The surface covered by the binder lies on the BLUF domain-containing protein from Rhodobacterales, a member of a family of flavin-binding blue-light sensors. It is a largely greasy sheet face edged by loops that carry both aromatic and acidic side chains.

Target sequence: MDIYFALYRSKSRSHLNAWIVTKIIRTSMRNNKREGLTGFLHTDKDHFLQYLEGPHDPLMRRLSVIHKDPMHYNFMILADGTIDERLFPDWDMGQIRFLQPQYE

The binder was an 81-residue minibinder, and substitutions were tried on it in turn, each on the best version so far, called the working design.

Starting binder sequence: MELEFRYRIRRVGGRRVLEIYDEDDRLIAPIRLRGSSEEEAYIAAFVILYARARRAREIDEVEPARRGDEPYIILRRRRRR

The predicted pose of the binder on its target:
């Protein structure tokens, strides 16, 4: 069965700090794990970069929920497709410090 | 030790496709891009390449590079004892 993925970004409506980010990660891990989704969440200032992978229909449903979440805006899918095996089978805490893309 | 990976953006029909080449210049599966900037293509290439390199336990640093107009991603081996 194919593994689908989506990489997307958005901007938080409120200032992100370590406590808020930890809460978001914890909630995401719980919800996504129940639906067989894995990935990572990365933050830089008030910008989110997130990657999700897993079964197609759960992924699409989760993306719709995330897109509608009022905590952020400027939601944009950067890339999507299929892969032959999971890239992030264990959730990462979103602390990929050497990731320094320019969001603007 | 550094590894360099090429990537390129092509248009296939009405969509942009990211093509990532491994260290042997073989095409890794094509990826549909939804964004419009080179930065966004770099992010997508980085995620794919970094994840593959991390599972191989070889690389934990990544940076963009260019040779002329050709974009590259440079992966560096983690320095551990």
């Amino acid at each position: 069965m194919d593994i689908y993925f989506a990489l997307y970004r958005s901007k938080s409506r409120s200032h992100l700090n370590a406590w808020i980010v930890t809460k978001i990660i914890r909630t995401s891990m719980r919800n996504n794990k129940r639906e067989g989704l894995t990935g990572f969440l990365h933050t830089d200032k008030d910008h989110f970069l997130q990657y999700l992978e897993g079964p197609h229909d759960p992924l699409m449903r989760r993306l719709s929920v995330i897109h509608k979440d009022p905590m952020h805006y400027n939601f944009m899918i950067l890339a999507d497709g299929t892969i032959d095996e999971r890239l992030f089978p264990d959730w990462d805490m979103g602390q990929i410090r050497f990731l320094q893309p320019q969001y603007e | 030790m550094e590894l360099e990976f090429r990537y390129r953006i092509r248009r296939v029909g009405g969509r942009r496709v990211l093509e990532i080449y491994d260290e042997d210049d073989r095409l890794i599966a094509p990826i549909r891009l939804r964004g419009s900037s080179e930065e966004e293509a770099y992010i997508a290439a980085f995620v794919i390449l970094y994840a593959r390199a991390r599972r191989a336990r070889e690389i934990d640093e990544v940076e963009p590079a260019r040779r002329g107009d050709e974009p590259y991603i440079i992966l560096r081996r983690r320095r551990r004892r």

On the target, Phe5, Leu7, Phe40, Leu49, Tyr51, Ile77 and Leu78 lined the strands, with Arg9, Asp80 and Thr82 as polar points among them. Leu87, Phe88, Ile96, Phe98, Leu99, Pro101 and Tyr103 stood on the loops, near the acids Asp84 and Asp92. All structures and effects below were computed, not measured: each effect was read from an interface score given by a structure prediction model. The starting binder had no pose reliable enough for its contacts to be read.

The first candidate carried Tyr50→Phe, on the binder's first helix. What Tyr50 touched could not be said, because the starting pose was unreliable. The call for Tyr50→Phe was that predicted binding stayed about flat, and the working design was unchanged. Phe50 appeared against target Ile96, a reasonable place for an aromatic ring, but with no trustworthy "before" the comparison says little about the lost hydroxyl.

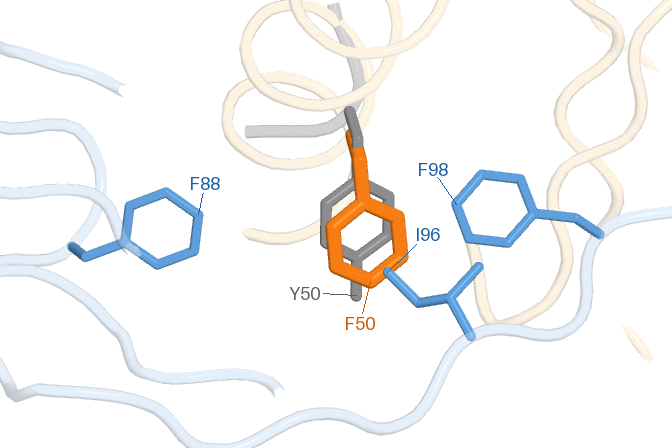
Close-up of Tyr50→Phe with target residues Phe88, Ile96 and Phe98; the old side chain is gray, the new one orange and the target's residues blue. Only one of the repeated predictions is pictured each time, with dashes for its possible hydrogen bonds; the discussion ignores those that don't recur across predictions.

The next candidate carried Ala51→Gly, one residue further along the same helix. Ala51 likewise had no readable contacts. Per the model, Ala51→Gly probably boosted affinity for the target, by a large margin, and it entered the working design. Gly51 sat lightly against target Leu87 and Phe88. The likely reason is size: without the methyl group, the helix may have fitted more closely against these two bulky side chains.

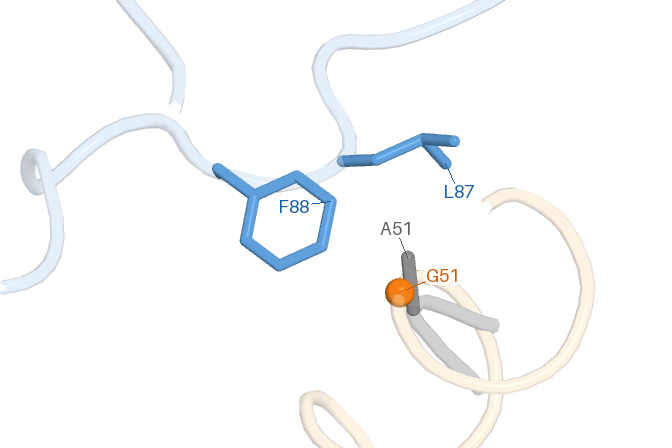
Close-up of Ala51→Gly with target residues Leu87 and Phe88.

Gly51→Pro/Arg52→Phe changed two neighbors on the helix. Gly51 lay lightly against Leu87 and Phe88, while Arg52 formed a salt bridge with target Asp84. With Gly51→Pro/Arg52→Phe applied to the binder, binding was predicted to go far down, and the working design stood. Neither new residue had a reliable placement. Proline is poorly tolerated within helices and phenylalanine cannot pair with an acid, so either change could have contributed; the pair does not separate them.

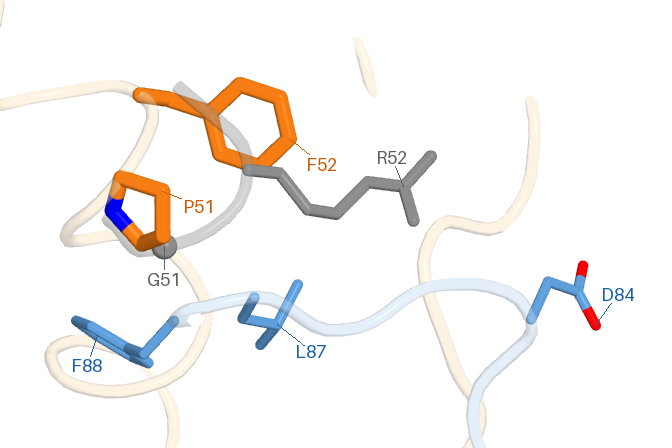
Close-up of Gly51→Pro/Arg52→Phe with target residues Asp84, Leu87 and Phe88.

Ile48→Tyr/Pro64→Ala paired a helix position with one on the binder's fourth strand. Ile48 packed against target Phe5 and Leu87; Pro64 had no lasting contact. The call for Ile48→Tyr/Pro64→Ala was that predicted binding went down, so neither was kept. Tyr48 held Leu87 but lost Phe5, while Ala64 gained a contact with target Gln102. The larger, more polar tyrosine may have suited the greasy spot less well, though the share of each substitution is unknown.

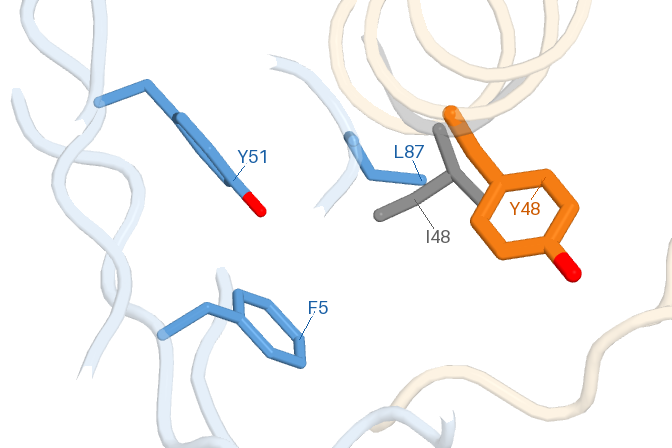
Close-up of Ile48→Tyr with target residues Phe5, Tyr51 and Leu87.

Tyr42→Phe/Gly51→Phe again involved two helix positions. Tyr42 made no steady contact, and Gly51 rested lightly on Leu87 and Phe88. Per the model, Tyr42→Phe/Gly51→Phe probably lowered affinity for the target, and strongly; the working design was retained. The reliable pose was lost. A large ring at position 51, where the helix ran close to the target, is the more plausible cause, but the two were not tested apart.

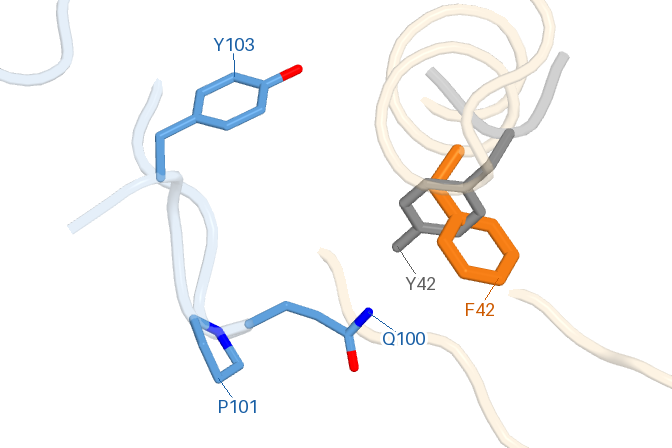
Close-up of Tyr42→Phe with target residues Gln100, Pro101 and Tyr103.

Val47→Ser/Arg55→Lys followed, also on the helix. Val47 packed against target Leu7, Phe40 and Tyr51, and Arg55 lay along Leu87. With Val47→Ser/Arg55→Lys applied to the binder, binding was predicted to go far down, and both were dropped. No trustworthy contacts remained. Serine is small and polar, a poor replacement for valine among greasy side chains, although the lysine was not ruled out as a contributor.

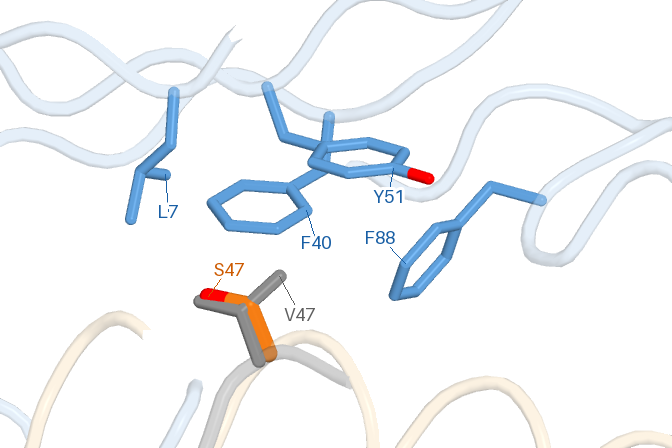
Close-up of Val47→Ser with target residues Leu7, Phe40, Tyr51 and Phe88.

Arg34→Tyr/Arg55→His joined a loop position to a helix position. Arg34 packed on target Ile77 and Leu78, made a backbone hydrogen bond to Leu78 and formed a salt bridge with Asp80; Arg55 packed on Leu87. The call for Arg34→Tyr/Arg55→His was that predicted binding went up, and both were carried forward. Tyr34 kept the backbone bond, exchanged the salt bridge for a hydrogen bond to Asp80, and spread over Ile77, Leu78, Ala79 and Asp80. His55 only grazed Leu87 and Pro89. The broader greasy contact at position 34 may have helped, but the gain belongs to the pair.

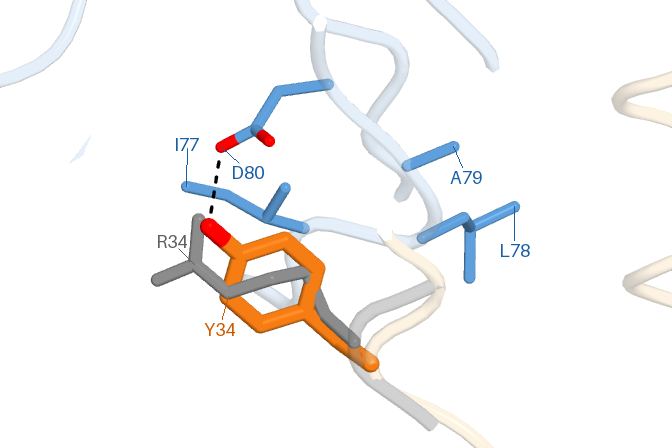
Close-up of Arg34→Tyr with target residues Ile77, Leu78, Ala79 and Asp80.

Glu40→Gln was a single substitution on the helix. Glu40 packed on target Arg9 and Leu78 and formed a salt bridge with Arg9. Per the model, Glu40→Gln probably did not alter affinity for the target, and Glu40 stayed. Gln40 kept Leu78 but lost Arg9, which suggests that this charge pair contributed little overall.

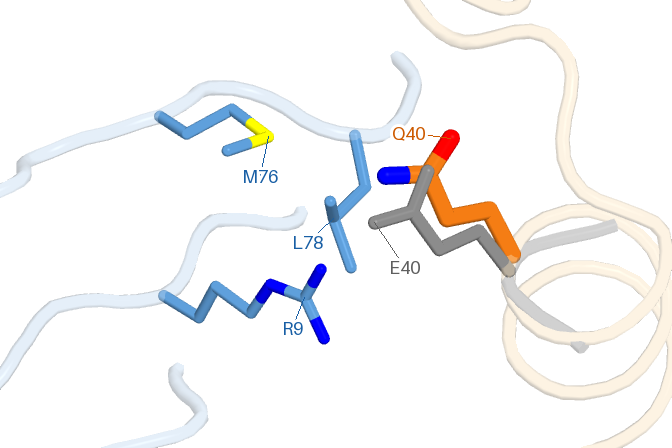
Close-up of Glu40→Gln with target residues Arg9, Met76 and Leu78.

Ile48→Lys/Arg54→Lys changed two helix residues. Ile48 packed on Phe5 and Leu87, and Arg54 on Phe88. With Ile48→Lys/Arg54→Lys applied to the binder, binding was predicted to go far down; the working design did not change. Neither lysine had a reliable position. A charge facing Phe5 and Leu87 is the likelier fault, since Arg54→Lys preserved its charge, but the pair leaves this open.

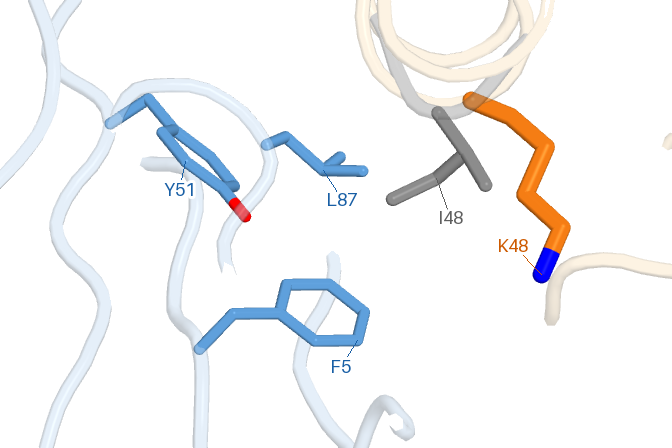
Close-up of Ile48→Lys with target residues Phe5, Tyr51 and Leu87.

Ala29→Lys/Tyr34→Leu altered two loop positions. Ala29 brushed target Thr82; Tyr34 covered Ile77, Leu78, Ala79 and Asp80, with a hydrogen bond to Asp80 and a backbone bond to Leu78. The call for Ala29→Lys/Tyr34→Leu was that predicted binding went up, and both joined the working design. Lys29 packed on and hydrogen-bonded to Thr82 and formed a salt bridge with Asp84. Leu34 kept Ile77, Leu78 and the backbone bond, and neighboring Gly35 added another backbone bond to Leu78. The new charge pairing with an acid is a likely source of the gain, though Tyr34→Leu may have shared in it.

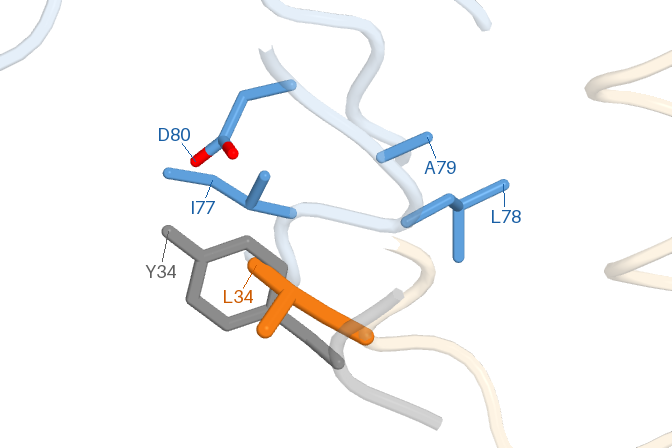
Close-up of Tyr34→Leu with target residues Ile77, Leu78, Ala79 and Asp80.

Ile31→Ser fell on the binder's third strand, where Ile31 packed against target Phe5. Per the model, Ile31→Ser probably lowered affinity for the target by a large margin, and Ile31 was kept. Ser31 only skimmed Phe5 and Asp80, and Ile48 lost Leu87. A small polar side chain probably could not replace the greasy contact with Phe5.

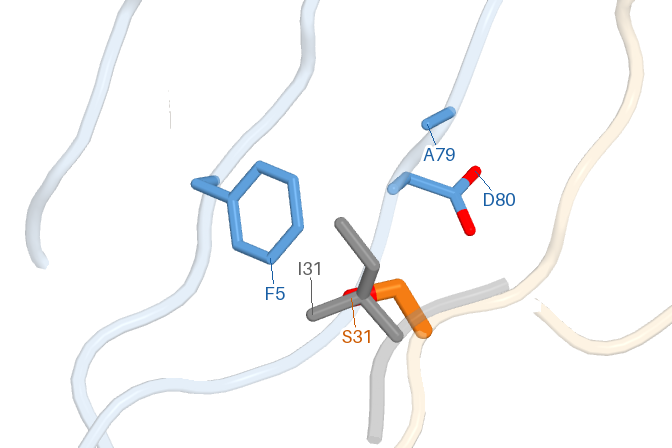
Close-up of Ile31→Ser with target residues Phe5, Ala79 and Asp80.

Asp60→Glu lengthened an acid on the fourth strand that lightly touched target Phe98. With Asp60→Glu applied to the binder, binding was predicted to stay about flat, and Asp60 remained. Glu60 touched Phe98 just as lightly. Ile48 lost Leu87 here too, so that contact alone seems to have mattered little.

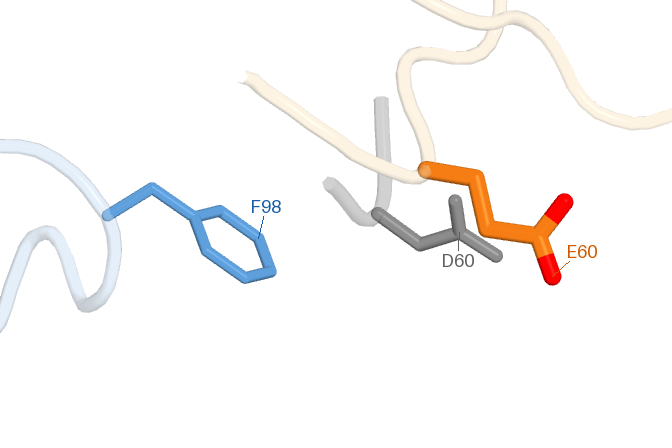
Close-up of Asp60→Glu with target residue Phe98.

Arg52→His returned to the helix. In the working design of this stage, Arg52 merely grazed Leu87 and no longer paired with Asp84. The call for Arg52→His was that predicted binding went down, and Arg52 was retained. His52 grazed Leu87 in the same way, so the contacts do not explain the loss.

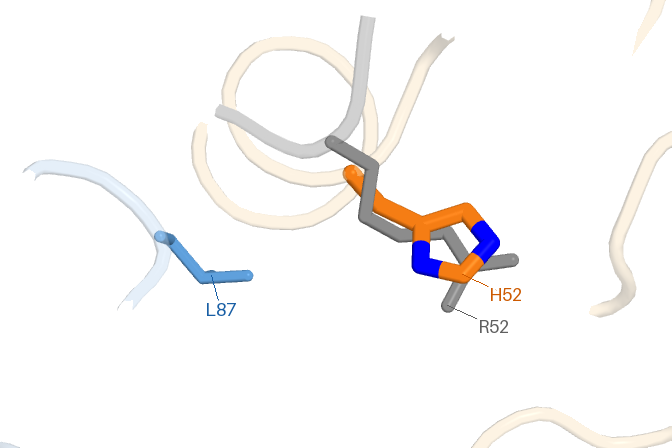
Close-up of Arg52→His with target residue Leu87.

Tyr50→Met tested a flexible, greasy side chain in place of a ring that now packed on target Phe88 and Ile96. Per the model, Tyr50→Met probably lowered affinity for the target, and Tyr50 stayed. Met50 held no steady contact. Arg54 gained a salt bridge with Glu85, while Ile48 lost Leu87. The likely cost was the aromatic contact with Phe88 and Ile96.

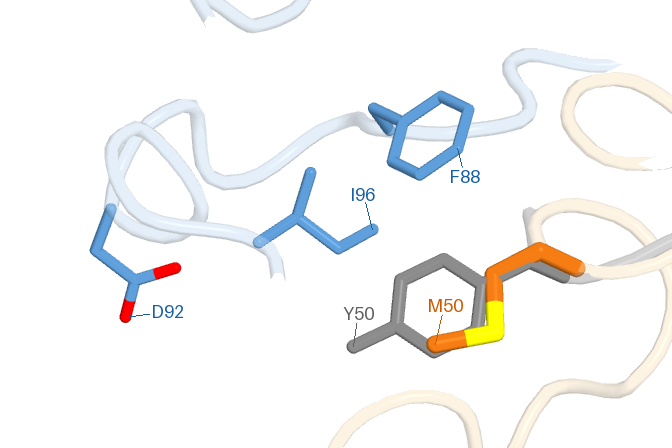
Close-up of Tyr50→Met with target residues Phe88, Asp92 and Ile96.

Tyr50→Ala/Glu63→Gln combined that helix position with one on the fourth strand. Tyr50 packed on Phe88 and Ile96; Glu63 had no steady contact. With Tyr50→Ala/Glu63→Gln applied to the binder, binding was predicted to go far down, and neither was adopted. The binder shifted. Ala50 just reached Met93, while Gln63 packed on Leu99 and Gln102 and hydrogen-bonded to the backbone of Gln100. Asp60 and Glu61 gained contacts with Arg97, but Lys29 lost Asp84, Leu34 lost Leu78 and Phe46 lost Leu99. Loss of the ring probably weighed heavily, though the pair was not separated.

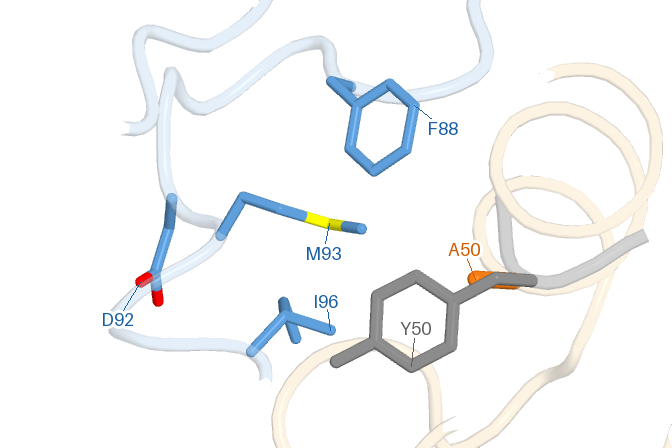
Close-up of Tyr50→Ala with target residues Phe88, Asp92, Met93 and Ile96.

Arg32→Ile replaced a third-strand residue that held target Asp80 by both a salt bridge and a backbone hydrogen bond. The call for Arg32→Ile was that predicted binding went far down, and Arg32 was kept. Ile32 lay loosely near Leu78, Ala79 and Asp80. The binder shifted, losing the Lys29–Asp84 salt bridge, Leu34's packing on Leu78 and Gly35's backbone bond. Isoleucine has no charge to offer Asp80, which probably explains much of the drop.

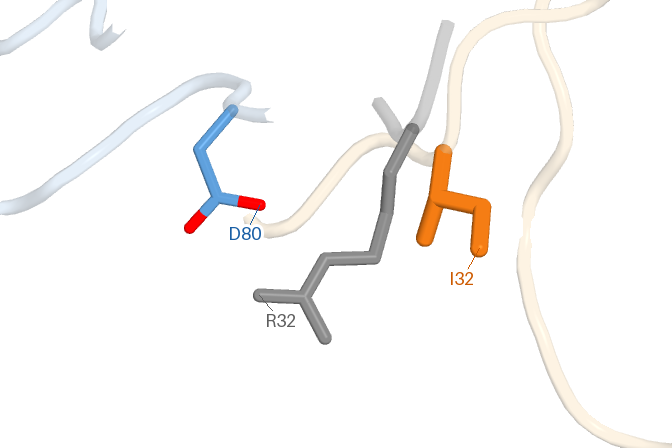
Close-up of Arg32→Ile with target residue Asp80.

Glu61→Tyr placed a ring on the fourth strand, where Glu61 lightly touched Phe98. Per the model, Glu61→Tyr probably did not alter affinity for the target to any real degree, and Glu61 stayed. Tyr61 touched Phe98 no more firmly, and Ile48 again lost Leu87. The added ring apparently found no new partner.

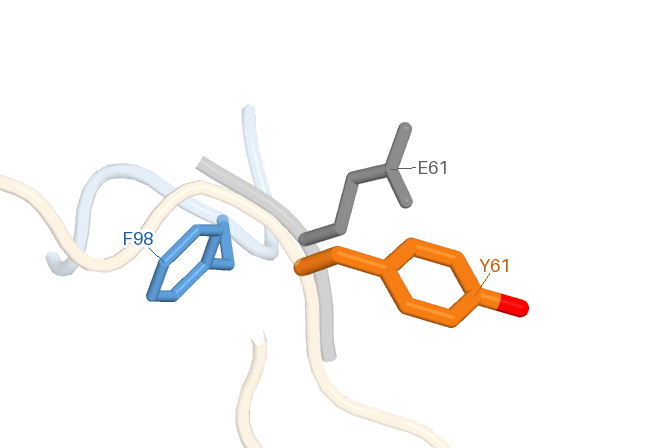
Close-up of Glu61→Tyr with target residue Phe98.

The best design overall was therefore the one that took up Ala29→Lys/Tyr34→Leu. It differed from the start by Ala29→Lys, Arg34→Leu, Ala51→Gly and Arg55→His, and was predicted to bind far better, in a confident pose.

Final binder sequence: MELEFRYRIRRVGGRRVLEIYDEDDRLIKPIRLLGSSEEEAYIAAFVILYGRARHAREIDEVEPARRGDEPYIILRRRRRR

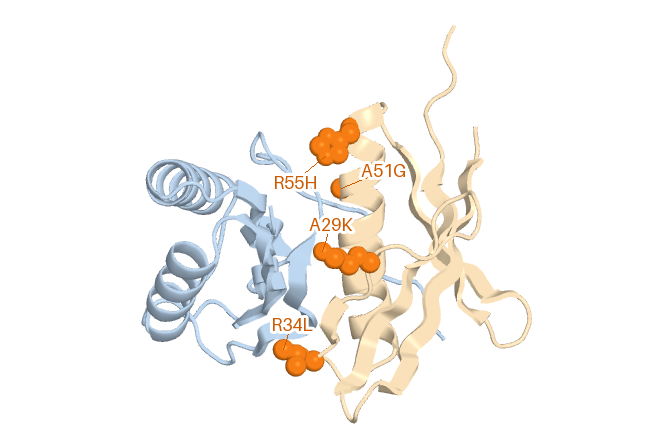
The whole final complex, with the target pale blue, the binder pale orange and the side chains that differ from the start shown as orange spheres.

Taken together, the predictions favored a binder that pressed a greasy helix face onto the sheet and met the target's acids with positive charge. On that helix, Ile43, Phe46, Val47 and Ile48 covered Leu49, the Ile96–Leu99 loop, the Leu7/Phe40/Tyr51 patch and Phe5. Polar or charged replacements at 47 and 48 did badly, though always alongside a second substitution. Position 50 favored an aromatic ring against Phe88 and Ile96: methionine alone was worse, and alanine, tested with a partner, far worse. Position 51 favored glycine; proline and phenylalanine both failed there, each in a pair.

On the third strand, position 31 called for a greasy side chain against Phe5, and position 32 for arginine opposite Asp80. In the adjoining loops, lysine at 29 could reach Thr82 and Asp84, and leucine at 34 suited Ile77 and Leu78, although their separate contributions remain unknown. Arg52 was also better kept, for reasons the contacts did not show. The Glu40–Arg9 salt bridge appeared dispensable, and the conservative change at 60 and the added ring at 61 brought nothing. The predictions thus advise against bulk at position 51, polar groups facing Phe5, and the loss of positive charge opposite Asp80.